Varying an antibody Fv against a Micromonospora DNA-binding protein

The target is a DNA-binding protein from Micromonospora, or possibly one domain of it: MRLVALSDIADMLGGVSRTRATEITNRATFPAPIDTVASGKVRVWDRAAVEAWIREHRPHQAQAVNPDEC

The starting Fv has a heavy chain (HC) and a light chain (LC), each numbered sequentially: VH: QVQLQQWGAGLLKPSETLSLTCAVYGGSVGSYDWSWIRQPPGKGLEWIGEIYRSGGTIYNPSLKSRVTMSVDTSKNQFSLKVSSVTAADTAVYFCARILESDELMDVWGKGTTVTVSS VL: QSVLTQPPSASGTPGQRVSISCSGSSSDFASRVVWWYQQLPGTAPKLLIFDNSLRPSGVPDRFSGSKSGTSASLAISGLRSEDEADYYCAALGGLGDTTVFGTGTKVTVL

Every structure here, and every gain, loss or tie in binding, is computed rather than measured.

Is it true that the HC Leu99Phe variant and the starting design bind about equally? Yes, the prediction puts them level. With either side chain at this CDR-H3 position, the antibody has no reliable placement on the target, so there are no contacts to compare. The starting design remains the baseline.

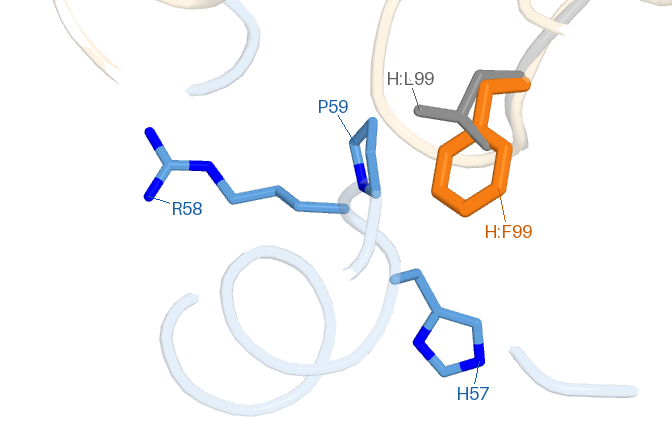
HC Leu99Phe, with the old side chain in gray, the new one in orange, and target His57, Arg58 and Pro59 in blue. Dashes in these pictures mark polar contacts in a single prediction; the text goes by what most predictions agree on, which may be fewer bonds.

Is HC Asp33Trp/Arg53Tyr better, worse or a tie? Worse, by prediction. Two charged residues, in CDR-H1 and CDR-H2, become bulky aromatics. The binding geometry is uncertain both before and after, so contacts cannot explain the loss, and neither change can be blamed alone.

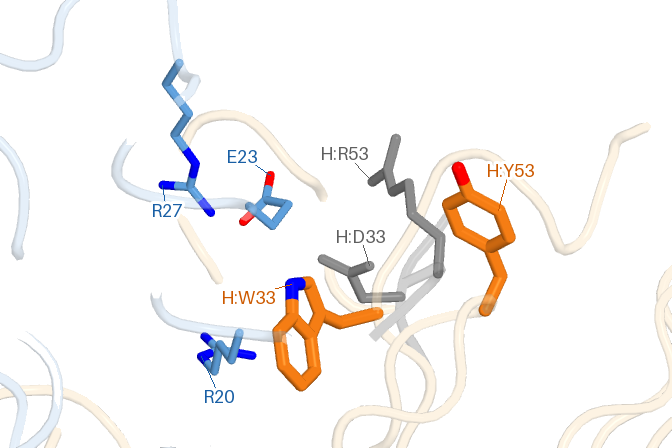
HC Asp33Trp/Arg53Tyr with target Arg20, Glu23 and Arg27, the old binder overlaid on the new pose.

What does HC Tyr52Phe do to binding? The predicted effect is strongly positive. The previously uncertain complex now takes a defined shape, with the CDR-H2 phenylalanine resting against target Arg20 and Glu23. Only a hydroxyl has gone, which suggests that the ring suits the carbon stretches of those side chains, while the polar tip is crowded or costly to bury. This variant becomes the baseline.

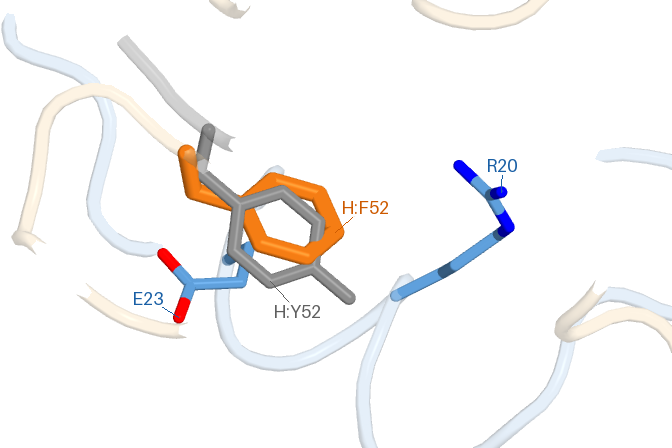
HC Tyr52Phe with target Arg20 and Glu23.

Is the HC Ser101Gly variant a stronger binder? No, it is expected to bind about as well. The CDR-H3 serine lies against target His57 and hydrogen bonds to its backbone, whereas glycine uses its own backbone to bond to target Arg58. The antibody shifts, and HC Glu100 loses a backbone hydrogen bond to target Arg27. The exchange seems to even out, and serine stays.

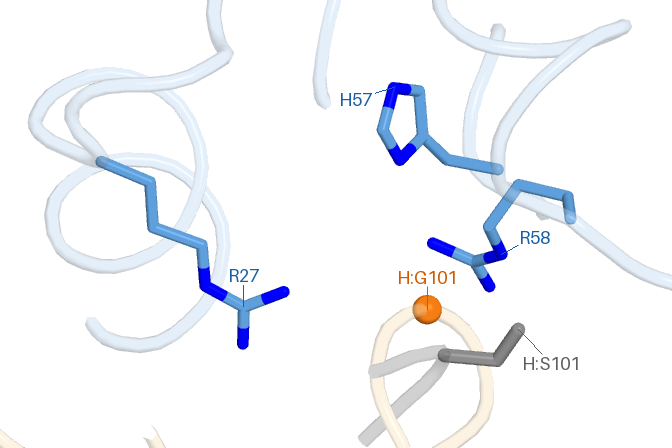
HC Ser101Gly with target Arg27, His57 and Arg58, the old binder overlaid on the new pose.

Would you call HC Ile58Tyr beneficial, detrimental or neutral? Detrimental, as modelled. In CDR-H2, isoleucine touches both target Thr19 and Arg20, but tyrosine keeps only the threonine. LC Arg32 also loses its hydrogen bond to the backbone of target Gly14. HC Leu99 and LC Phe50 now meet target Arg58, and LC Ser57 bonds to target His60, evidently without making up the difference. The smaller, branched isoleucine may simply fit better, and it is kept.

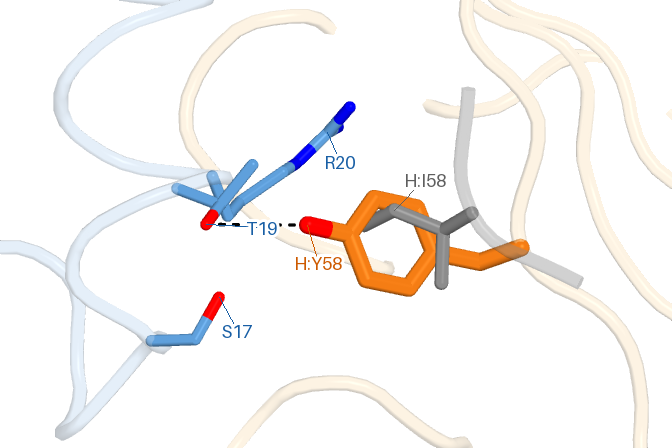
HC Ile58Tyr with target Ser17, Thr19 and Arg20.

The LC Gly96Phe variant binds about as well as the baseline: true or false? False, it is predicted to bind far worse. This CDR-L3 glycine makes backbone hydrogen bonds to target Arg20 and to the backbone of target Ser17. With phenylalanine, the complex no longer has a dependable arrangement. Such a close approach between backbones probably leaves little room for a ring.

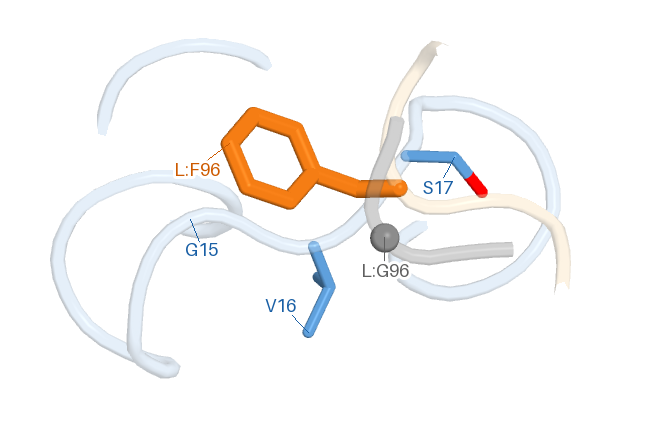
LC Gly96Phe with target Gly15, Val16 and Ser17.

Does HC Glu103Lys come out better, worse or tied? Far worse, in the prediction. The CDR-H3 glutamate has no consistent target contact in the baseline, yet lysine leaves the whole binding mode uncertain. Charge is a plausible cause, since a positive side chain could be repelled by target Arg20 and Arg58.

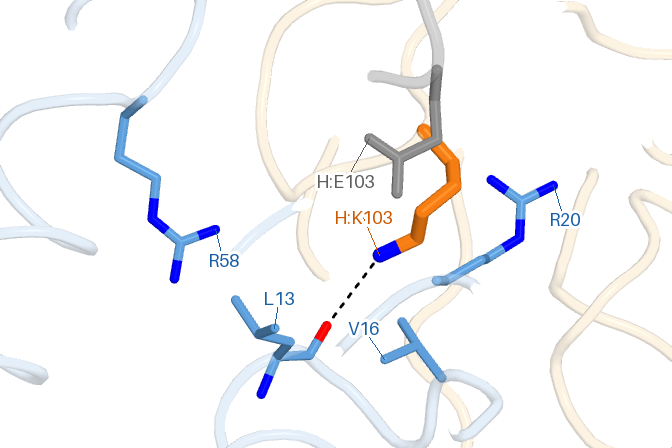
HC Glu103Lys with target Leu13, Val16, Arg20 and Arg58.

What is the effect of HC Phe52Leu on binding? Sharply negative, as computed. The ring that lay against target Arg20 and Glu23 is gone, and the antibody finds no convincing position. Since tyrosine also does poorly here, the site appears to want a flat hydrophobic ring without a polar tip. The baseline keeps phenylalanine.

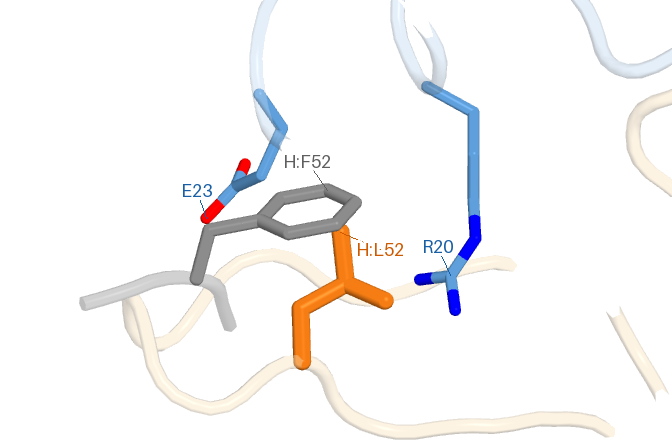
HC Phe52Leu with target Arg20 and Glu23.

Does LC Ser31Arg/Asp51Gly make a stronger binder? Yes, it is predicted to be stronger. The CDR-L1 serine has no lasting contact, but arginine forms a salt bridge with target Asp11, lies against target Gly14 and hydrogen bonds to both backbones. In CDR-L2, an aspartate grazing target Arg58 becomes a glycine grazing target His60. The antibody moves, parting HC Glu100 from target His57 and breaking the bond from LC Gly96 to target Arg20. Arginine's reach and charge offer a tempting explanation, but neither change is tested alone. Both enter the baseline.

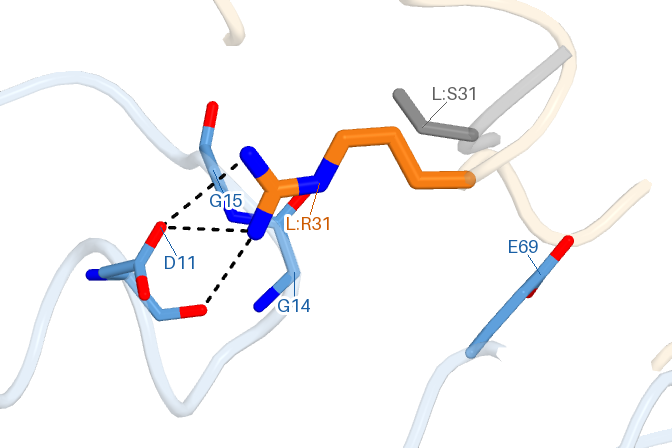
LC Ser31Arg with target Asp11, Gly14, Gly15 and Glu69.

Which word fits LC Leu95Phe/Gly96Phe: beneficial, detrimental or neutral? Detrimental, the prediction says. LC Leu95 brushes target Gly15, Val16 and Ser17, and LC Gly96 bonds to the backbone of that serine, but neither phenylalanine holds a contact. As the antibody repositions, LC Arg31 loses its salt bridge and LC Leu92 leaves target Arg20, although HC Glu100 gains packing with target Arg27 and LC Asp97 bonds to target Ser17. Bulk again seems to disturb this stretch of CDR-L3.

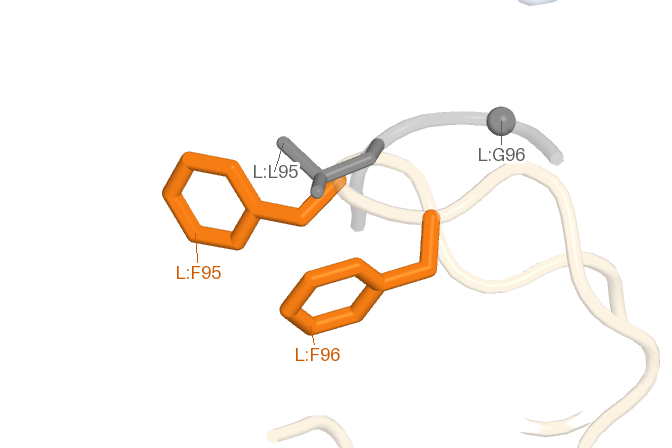
LC Leu95Phe/Gly96Phe, the old binder overlaid on the new pose, with no target residue close enough to draw.

Is it true that HC Gly56Thr leaves binding about where it is? Yes, the two designs are computed to be about equal. The CDR-H2 glycine only skims target Glu23, while threonine hydrogen bonds to it. Meanwhile, LC Arg31 loses its bond to the backbone of target Asp11. One bond may offset the other, and the baseline stands.

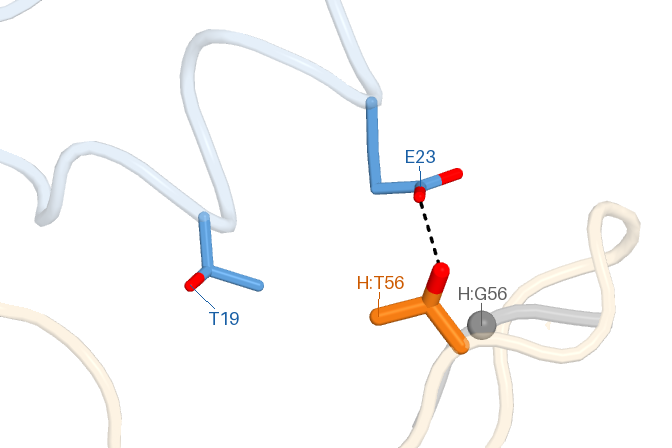
HC Gly56Thr with target Thr19 and Glu23.

Is HC Ser101Gly/LC Val33Thr better, worse or a tie? A predicted tie. At HC position 101, faint contacts with target His57, Arg58 and His60 give way to a backbone hydrogen bond to that arginine, and HC Glu100 again loses its backbone bond to target Arg27. In CDR-L1, threonine sits against target His60 just as the similarly shaped valine does. Neither change is carried forward.

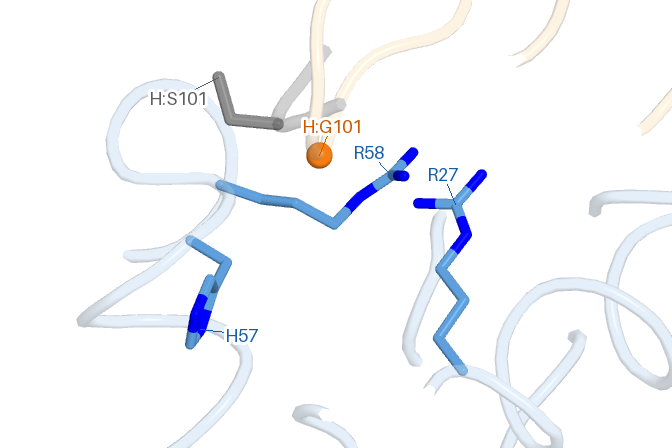
HC Ser101Gly with target Arg27, His57 and Arg58.

What is the predicted effect of LC Asp97Phe? Neutral. This CDR-L3 position keeps its backbone hydrogen bond to target Arg20, and the ring adds packing against target Ser17 and Thr19. LC Gly96 regains its bond to target Arg20, and the HC Glu100 backbone switches from target Arg27 to Arg58. However, LC Arg31 loses both bonds to the target backbone, which may cancel the gains. Aspartate stays.

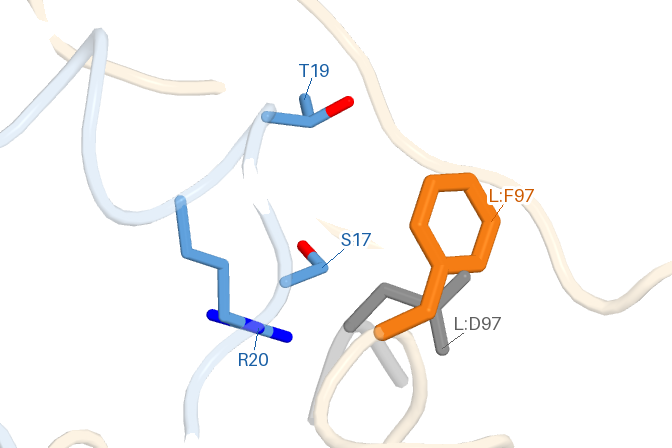
LC Asp97Phe with target Ser17, Thr19 and Arg20.

Is the HC Leu104Ala variant a stronger binder? Yes, it is modelled as stronger. Neither residue at this CDR-H3 position keeps in contact with the target, and LC Arg31 loses its hydrogen bond to target Gly14, so the contacts do not explain the gain. A smaller side chain might let the loop settle more comfortably. The change joins the baseline.

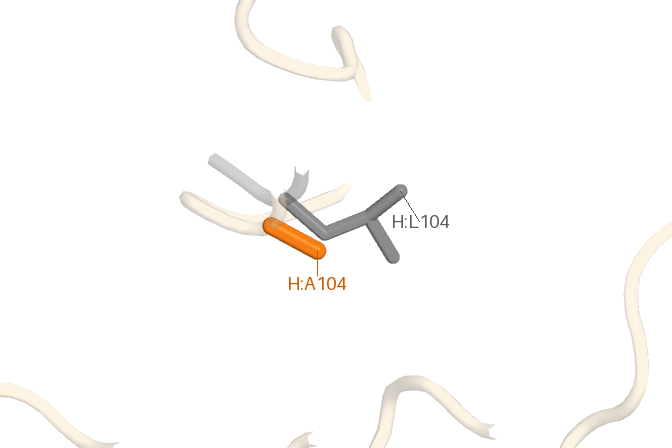
HC Leu104Ala, with no target residue close enough to draw.

Is LC Gly51Met beneficial, detrimental or neutral? It is predicted to be highly detrimental. Glycine makes only glancing contact with target His60, whereas methionine presses against target Pro59 and the antibody shifts. A long side chain here in CDR-L2 may push the partners out of a better alignment, so glycine remains.

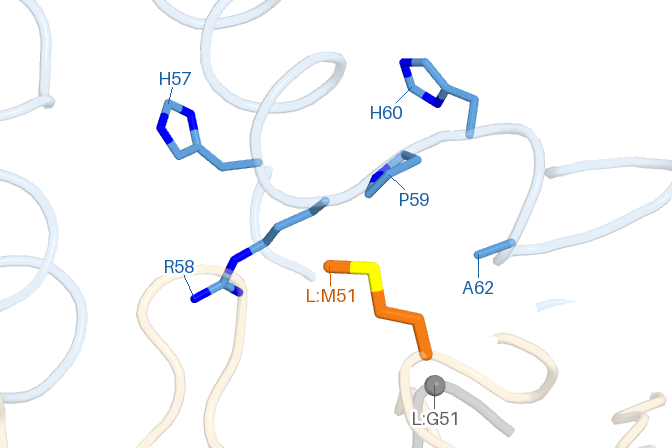
LC Gly51Met with target His57, Arg58, Pro59, His60 and Ala62.

The HC Ser101Lys variant and the baseline bind about equally: true or false? True, according to the prediction. Serine lightly touches target His57 and Arg58, and lysine does the same while also brushing target His60. HC Phe52 and HC Ile58 pick up packing against target Arg20, with no clear benefit. The position seems tolerant, and the baseline is unchanged.

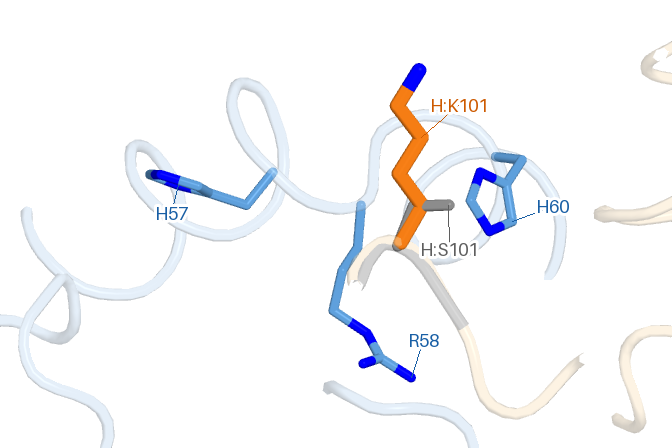
HC Ser101Lys with target His57, Arg58 and His60.

The best design carries HC Tyr52Phe/Leu104Ala and LC Ser31Arg/Asp51Gly. It is predicted to bind far better than the start, with moderate confidence in the modelled interface.

Its sequence is: VH: QVQLQQWGAGLLKPSETLSLTCAVYGGSVGSYDWSWIRQPPGKGLEWIGEIFRSGGTIYNPSLKSRVTMSVDTSKNQFSLKVSSVTAADTAVYFCARILESDEAMDVWGKGTTVTVSS VL: QSVLTQPPSASGTPGQRVSISCSGSSSDFARRVVWWYQQLPGTAPKLLIFGNSLRPSGVPDRFSGSKSGTSASLAISGLRSEDEADYYCAALGGLGDTTVFGTGTKVTVL

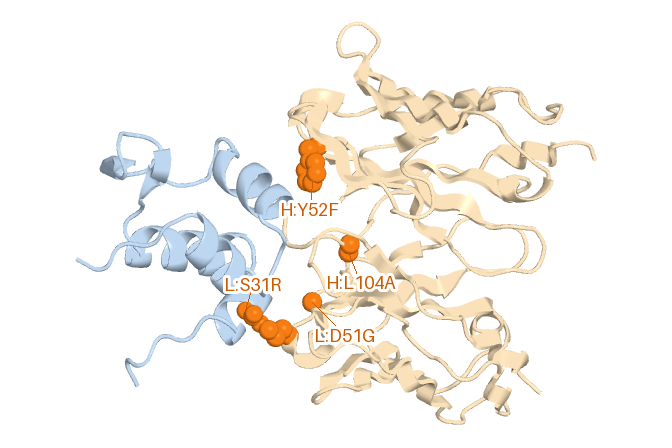
The final complex, with the target in pale blue, the binder in pale orange and the side chains that differ from the start as orange spheres.

Against this target, the predictions favor well-fitted hydrophobic side chains at the helix bearing Thr19, Arg20 and Glu23. The clearest preference is for HC Phe52, which ends up against target Glu23 and does far better than tyrosine or leucine. Nearby, HC Ile58 meets target Thr19, LC Leu92 meets target Arg20, and HC Ser54 adds a hydrogen bond to target Glu23.

Around that patch, the modelled interface pairs opposite charges. HC Glu50 bridges to target Arg20, HC Asp33 and HC Glu100 to target Arg27, HC Glu103 to target Arg58, and LC Arg31 to target Asp11, though only HC Glu103 is tested alone. The target loop from Gly14 to Ser17 is held through its backbone by LC Arg32 and LC Gly96.

The predictions also favor staying small, with glycine at LC positions 51 and 96 and alanine at HC position 104, while HC position 101 accepts serine, glycine or lysine. They argue against lysine at HC position 103, tyrosine at HC position 58, paired aromatics at HC positions 33 and 53, and bulky replacements for either of those LC glycines.